The starting design was an antibody Fv, a pair of heavy and light variable domains, modelled against a bacterial DNA polymerase beta domain-containing protein.

Target sequence: MCYNITMELNEAINRLKQHEAELKQLGVEHLFMFGSTVRGEANDDSDVDLFFDHPEESFGIFKLIDVKEAAAAILGCKTDIMTRRSLHRVLKEQIEASALKVF

Starting design: VH: QVQLVQSGAEVKKPGASVKVSCKASGYTYDLLYTHWVRQAPGQGLEWMGRILVKYNDIKYAPRLQDRVTMTRDTSTSTVYMELSSLRSEDTAVYYCARRDLGDPPEEYWGQGTTVTVSS VL: DVVMTQSPLSLPVTLGQPASISCKSSQSLQAQEFNTALNWFQQRPGQSPRRLIYEVSNRASGVPDRFSGSGSGTDFTLKISRVEAEDVGVYYCMQILEYPHTFGQGTRLEIK

This is the structural model for those sequences.
Amino acid sequence: MCYNITMELNEAINRLKQHEAELKQLGVEHLFMFGSTVRGEANDDSDVDLFFDHPEESFGIFKLIDVKEAAAAILGCKTDIMTRRSLHRVLKEQIEASALKVF
Amino acid sequence: QVQLVQSGAEVKKPGASVKVSCKASGYTYDLLYTHWVRQAPGQGLEWMGRILVKYNDIKYAPRLQDRVTMTRDTSTSTVYMELSSLRSEDTAVYYCARRDLGDPPEEYWGQGTTVTVSS
Amino acid sequence: DVVMTQSPLSLPVTLGQPASISCKSSQSLQAQEFNTALNWFQQRPGQSPRRLIYEVSNRASGVPDRFSGSGSGTDFTLKISRVEAEDVGVYYCMQILEYPHTFGQGTRLEIK
Repeated sequence: MCYNITMELNEAINRLKQHEAELKQLGVEHLFMFGSTVRGEANDDSDVDLFFDHPEESFGIFKLIDVKEAAAAILGCKTDIMTRRSLHRVLKEQIEASALKVF
Repeated sequence: QVQLVQSGAEVKKPGASVKVSCKASGYTYDLLYTHWVRQAPGQGLEWMGRILVKYNDIKYAPRLQDRVTMTRDTSTSTVYMELSSLRSEDTAVYYCARRDLGDPPEEYWGQGTTVTVSS
Repeated sequence: DVVMTQSPLSLPVTLGQPASISCKSSQSLQAQEFNTALNWFQQRPGQSPRRLIYEVSNRASGVPDRFSGSGSGTDFTLKISRVEAEDVGVYYCMQILEYPHTFGQGTRLEIK
């Protein structure tokens, strides 16, 4: 949950882009936003939904935890962030087609 | 190389507060977390909480959240843990621990700070 | 909270013989497509803890190859193939999947 009433798409993008170098250092090669924030349907209770690409090597559980914690701290709200491979198999094609590339 | 140096031993009375420091030296840049862990005499390890220093983002163990406060001073590469309303069961060695951004990350522990709470 | 349960809590071992420590979690520690969020720590007498094993089975830097970890889901094992005098201490498993991070009760390894 964001401590602002609703996280605007542009504000979320700006915060994430401001910290692009930090996220890349943690192994976030490409970052994508999807879900209600991208569709303009977010409300007070909405998470910001993200997925990302990472290196095949030198990326494990510690890096995943670091990415999750950093993204939530940067946005200042509840964030659902996952790897591209962990996208729900049934929805993956739909999510990828509608996602907005942050960087 | 990173070294974590903690403040010295403390003797406190019940009801007082204690503030323990953990100063990182050497490579202090990009240390994302500082965790605090305590160990009562003859007992196991208890995680107390962590601070994401760069973002000043803090999580406390629910059992302690009403009494623990974690803060940072980025200018001195120091984090603090303050525990209030001390009880005899808070007698313990208090450790700070950090890990770097490597893969695998290296892990660093402070030397420990003994806090004794006695009447 | 995720409960971590170790057995045995006391483990006397003859020098040169193997040792095995069990750790069970109250829920799965699997993290997406990555390995499991389970670490092992050693605390020698009078010292700070140090990490031995991360992600179930990977040895931390400087840890001898006589230490190995295995397991999945909720059941994990730390093994020492040949116990040496310097292995005396208390061993803890720890999960980092959820807050609060939680440790097992510890297993005291002693030379008999």

None of these binders was made or assayed, so every structure and every effect on binding is a prediction. Residues are numbered sequentially along each chain rather than by an antibody scheme, and binder residues are labelled heavy or light.

The Fv sat mostly on helical surface. Heavy R50, K54 and R99 formed salt bridges with target E69, E22 and D66, respectively, while heavy Y55 lay against target A70, A73 and I74. Residues from both chains gathered around target F62. The CDR-L1 loop covered target I61 and L64 and reached across to target T83, R85 and S86. Each variant was compared with its parent, the best design up to that point.

## Variant 1: light A31G

Light A31, in CDR-L1, rested against target I61. With A31G in place, predicted binding was far weaker than for the parent. The variant could not be placed reliably on the target. Glycine removes a methyl group and frees the backbone, so it may have cost both a hydrophobic contact and some order in the loop.

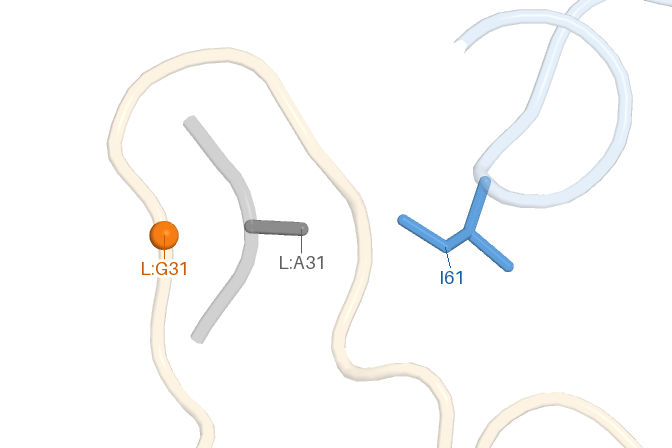
Light A31G overlaid on the parent's pose, with the old side chain in gray, the new residue in orange and target I61 in blue. The close-ups each come from a single predicted structure, whose polar contacts are dashed; the text follows the consensus of the predictions, so the two can differ.

## Variant 2: heavy R50K

Heavy R50, in CDR-H2, formed a salt bridge with target E69. R50K made the modelled binder much less sticky toward the target, and no dependable binding arrangement emerged. Lysine kept the positive charge, which suggests that arginine's reach or its flat, hydrogen-bonding guanidinium group mattered too.

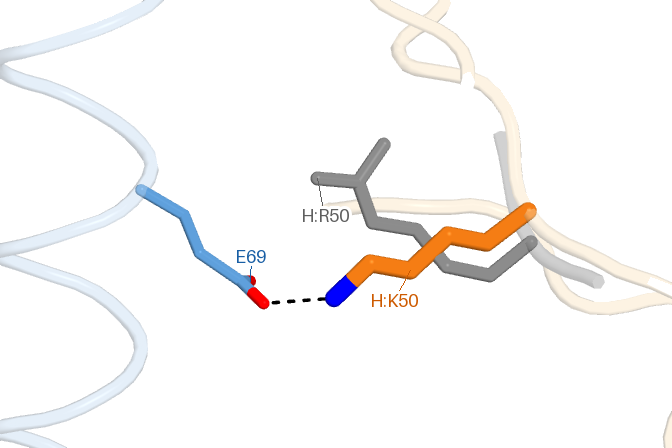
Heavy R50K beside target E69.

## Variant 3: heavy D103N

Heavy D103, in CDR-H3, touched target S58 and hydrogen-bonded to the backbone of target F59. When D103N was introduced, the predicted complex was about as tight as before, and the parent was retained. Asparagine stayed against target S58 and bonded to that residue's backbone instead. One hydrogen bond apparently stood in for another, with little need for the charge.

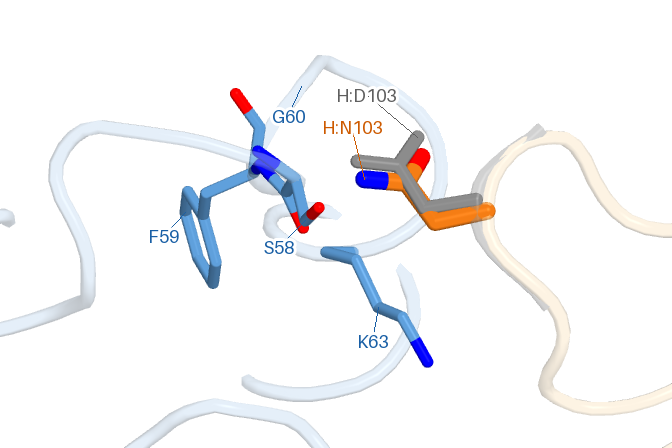
Heavy D103N with target S58, F59, G60 and K63.

## Variant 4: light T36S

Light T36, in CDR-L1, had no consistent contact with the target. The T36S variant outperformed the parent in predicted binding, and the edit was carried forward. Serine only grazed target I61, while heavy D103 moved its hydrogen bond from the backbone of target F59 to target S58. These small shifts do not clearly explain the gain, though losing threonine's methyl group may have let the loop settle better.

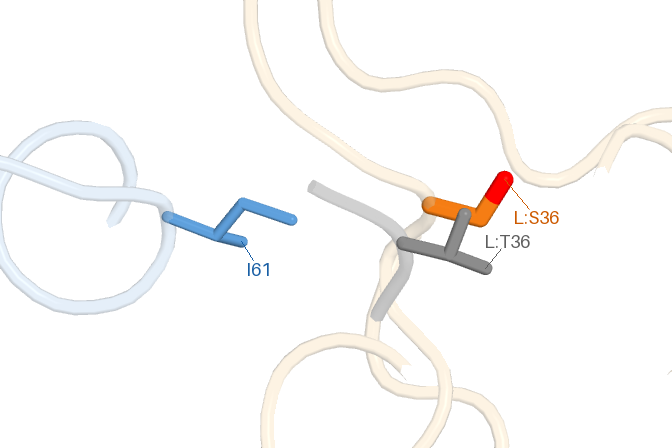
Light T36S near target I61.

## Variant 5: heavy Y55Q

Heavy Y55, in CDR-H2, covered target A70, A73 and I74. The Y55Q edit left the parent as by far the better predicted binder. The variant gave no trustworthy model of the complex. A flexible, polar glutamine was probably a poor replacement for a broad aromatic ring on this nonpolar patch.

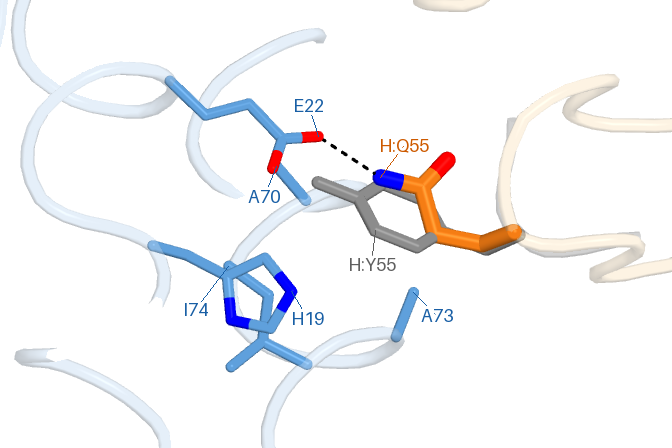
Heavy Y55Q with target H19, E22, A70, A73 and I74.

## Variant 6: light A37L

In the parent, light A37 of CDR-L1 sat against target I61. With A37L in place, computed binding was much weaker. Leucine reached both target I61 and I65, but packing was lost between heavy Y33 and target D66, light E33 and target R85, and light F34 and target H54. The larger side chain seems to have acted as a wedge, gaining local contact at the expense of the wider fit.

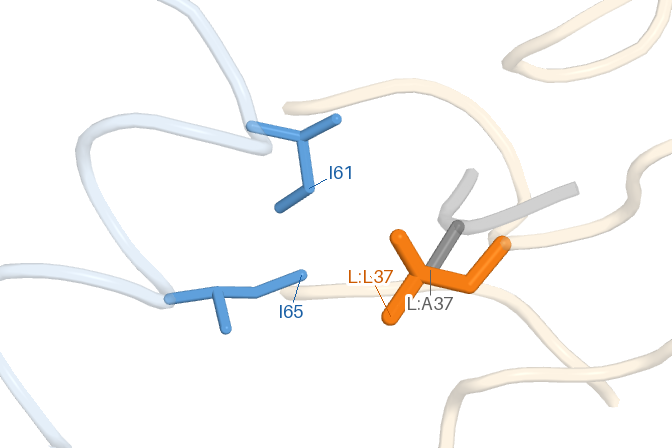
Light A37L with target I61 and I65.

## Variant 7: light Q32N

Light Q32, in CDR-L1, lay against target L64, M82 and S86, hydrogen-bonding to the last of these and to the backbone of target I81 and T83. Q32N rendered the binder less sticky in the prediction.

Asparagine merely brushed target F59, I61 and L64. Light N35 gained contact with target I61, but heavy L101 lost its backbone hydrogen bond to target K63, and heavy D103 let go of target S58. One methylene shorter, the amide probably could not reach its former partners.

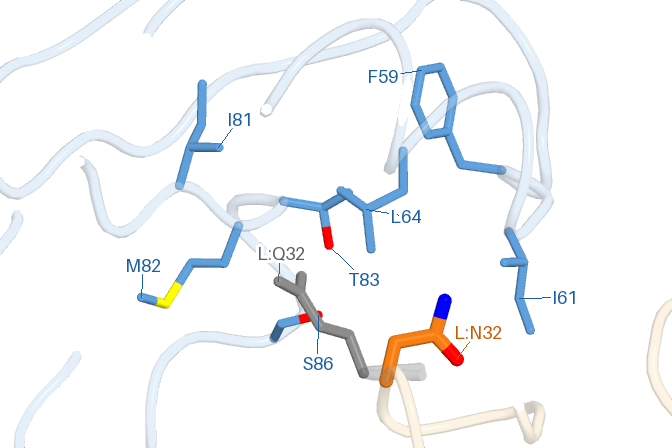
Light Q32N with target F59, I61, L64, I81, M82, T83 and S86.

## Variant 8: heavy R99Y

Heavy R99, in CDR-H3, leaned on target F62 and formed a salt bridge with target D66. When R99Y was introduced, the predicted complex was far weaker, and its geometry was too uncertain to read contacts from. Tyrosine could in principle pack against phenylalanine, but it cannot complement an aspartate's charge, and that loss likely contributed.

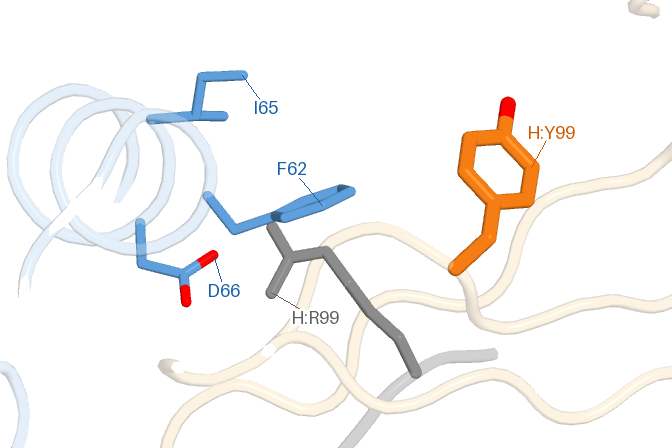
Heavy R99Y overlaid on the parent's pose, with target F62, I65 and D66.

## Variant 9: heavy D103N

In the parent carrying light T36S, heavy D103 both touched and hydrogen-bonded to target S58. On this background, D103N roughly matched the parent's predicted binding and was not kept. Asparagine again lay against target S58 and bonded to its backbone, supporting the idea that a neutral polar group served as well as an acid.

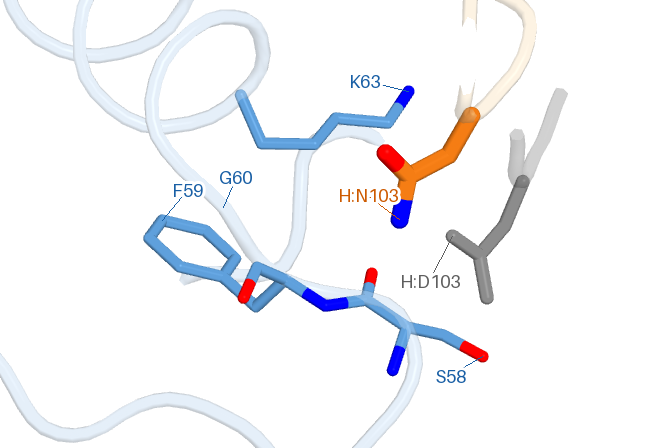
Heavy D103N with target S58, F59, G60 and K63.

## Variant 10: heavy K54R

Heavy K54, in CDR-H2, lay along target E22 and formed a salt bridge with it. After K54R, variant and parent were about equal as predicted binders, so lysine stayed. Arginine still touched target E22 but made no salt bridge. That particular bridge may have been worth little, or a nearby positive charge may have sufficed.

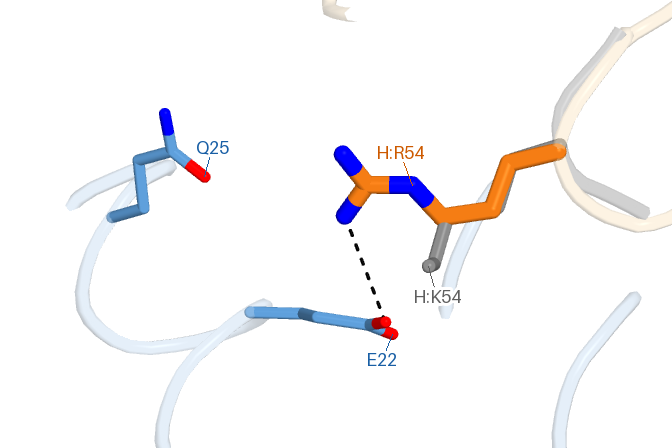
Heavy K54R with target E22 and Q25.

## Variant 11: heavy D103S

Heavy D103 still held its contact and hydrogen bond with target S58. With the smaller serine of D103S in place, predicted binding was about the same, and the parent stood. Like asparagine, serine touched target S58 and bonded to its backbone. The position appeared to accept any of these small polar side chains.

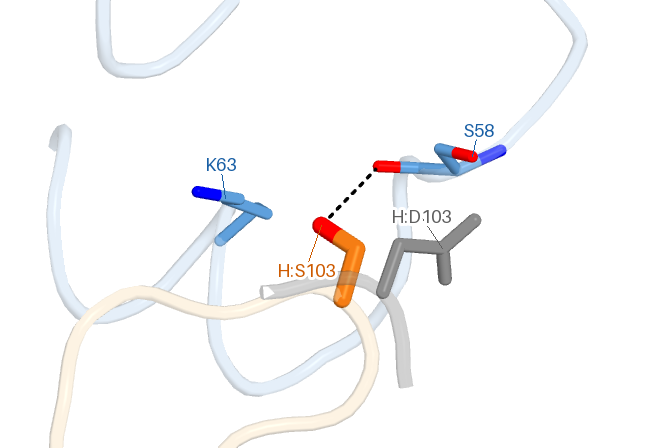
Heavy D103S with target S58 and K63.

## Variant 12: light N39W

Light N39, in CDR-L1, made only glancing contact with target F62. N39W made the modelled binder less sticky toward the target. Tryptophan pressed against target I61 and F62, but light I96 lost its own contact with target F62. The bulky ring probably displaced packing that already worked well.

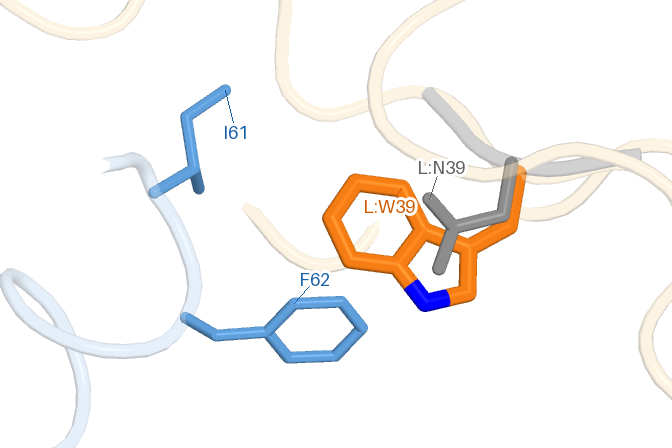
Light N39W with target I61 and F62.

## Variant 13: heavy R99N

Heavy R99 supplied packing against target F62 and a countercharge for target D66. When R99N was introduced, the computed complex was much weaker. Asparagine made no lasting contact with the target. Heavy L101 came away from target L26, and heavy D103 traded its bond to target S58 for one to the target F59 backbone, also touching target K63. Together with the tyrosine result, this suggested a need for a long, positively charged side chain.

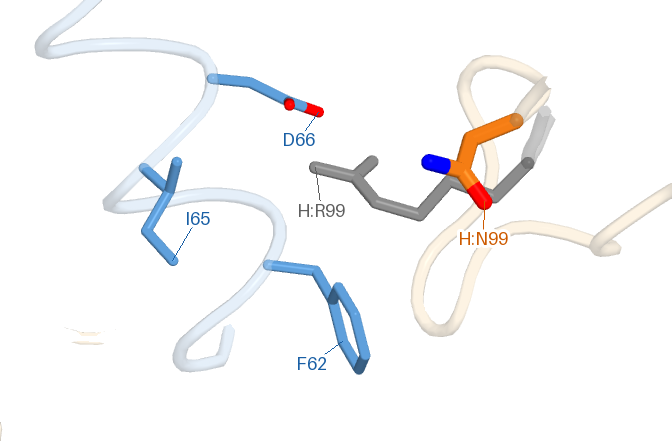
Heavy R99N with target F62, I65 and D66.

## Variant 14: heavy Y33W

Heavy Y33, in CDR-H1, rested on target D66 and E69 and hydrogen-bonded to target D66 and the backbone of target I65. Set against the parent, Y33W came out ahead in predicted binding and was carried forward.

Tryptophan packed against target L26 and D66 and hydrogen-bonded to target E69. Nearby, heavy L31 gained contact with target E22, heavy Y55 with target H19, and heavy L101 with target Q25. Heavy L52 left target E69 and heavy Y55 left target A70, while heavy D57 no longer sat close to the like charge of target E69. The larger indole may have spanned the two helical stretches better, and reduced repulsion may have helped as well.

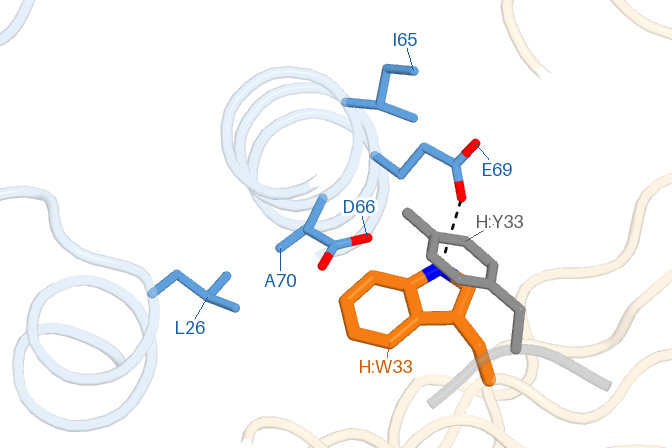
Heavy Y33W with target L26, I65, D66, E69 and A70.

## Variant 15: heavy D100E

Heavy D100, in CDR-H3, had no regular partner on the target. The D100E edit left predicted binding about level with the parent's and was not adopted. Glutamate found no partner either, although heavy W33 added packing against target E69. Lengthening an acid that did not engage the target presumably changed little.

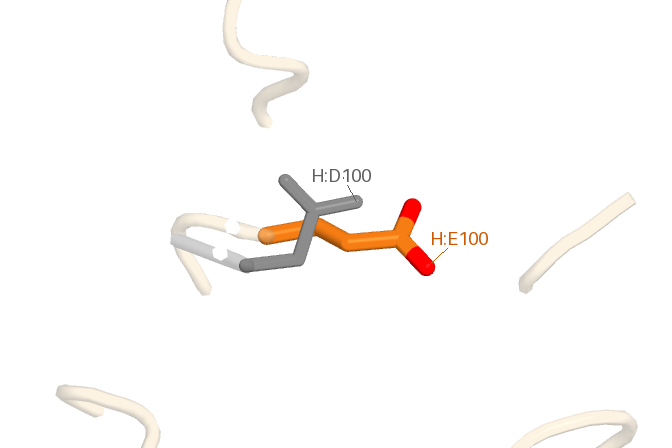
Heavy D100E, with no target residue close enough to be drawn.

## The resulting design

The best design overall carried light T36S and heavy Y33W. It was predicted to bind far better than the starting design, with moderate confidence in the modelled interface.

Final design: VH: QVQLVQSGAEVKKPGASVKVSCKASGYTYDLLWTHWVRQAPGQGLEWMGRILVKYNDIKYAPRLQDRVTMTRDTSTSTVYMELSSLRSEDTAVYYCARRDLGDPPEEYWGQGTTVTVSS VL: DVVMTQSPLSLPVTLGQPASISCKSSQSLQAQEFNSALNWFQQRPGQSPRRLIYEVSNRASGVPDRFSGSGSGTDFTLKISRVEAEDVGVYYCMQILEYPHTFGQGTRLEIK

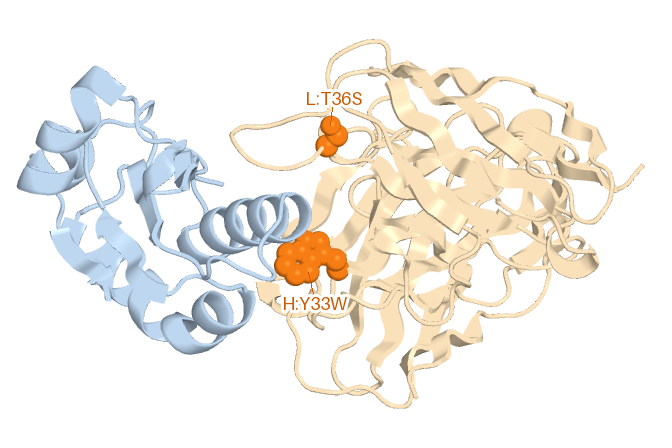
The whole final complex, with the target in pale blue, the binder in pale orange and the side chains changed by light T36S and heavy Y33W as orange spheres.

## What this target wanted

On the heavy chain, the predictions favored arginines at positions 50 and 99, facing target E69 and D66. They also favored aromatic rings: heavy W33 between target L26, D66 and E69, and heavy Y55 over target H19, A73 and I74. Heavy positions 54, 100 and 103 were more forgiving, accepting another basic residue, another acid and small polar residues, respectively.

On the light chain, the predictions favored small side chains near target I61, namely light A31, S36 and A37, and the full reach of light Q32 toward target S86. Light F34, Y54, E55 and I96 made much of the remaining contact around target I61 and F62, although no edit probed them.

The changes to avoid, by these predictions, were replacing either key arginine, giving up the ring of heavy Y55, trimming light A31 or Q32, and adding bulk at light A37 or N39, where extra local contact came at the cost of packing elsewhere.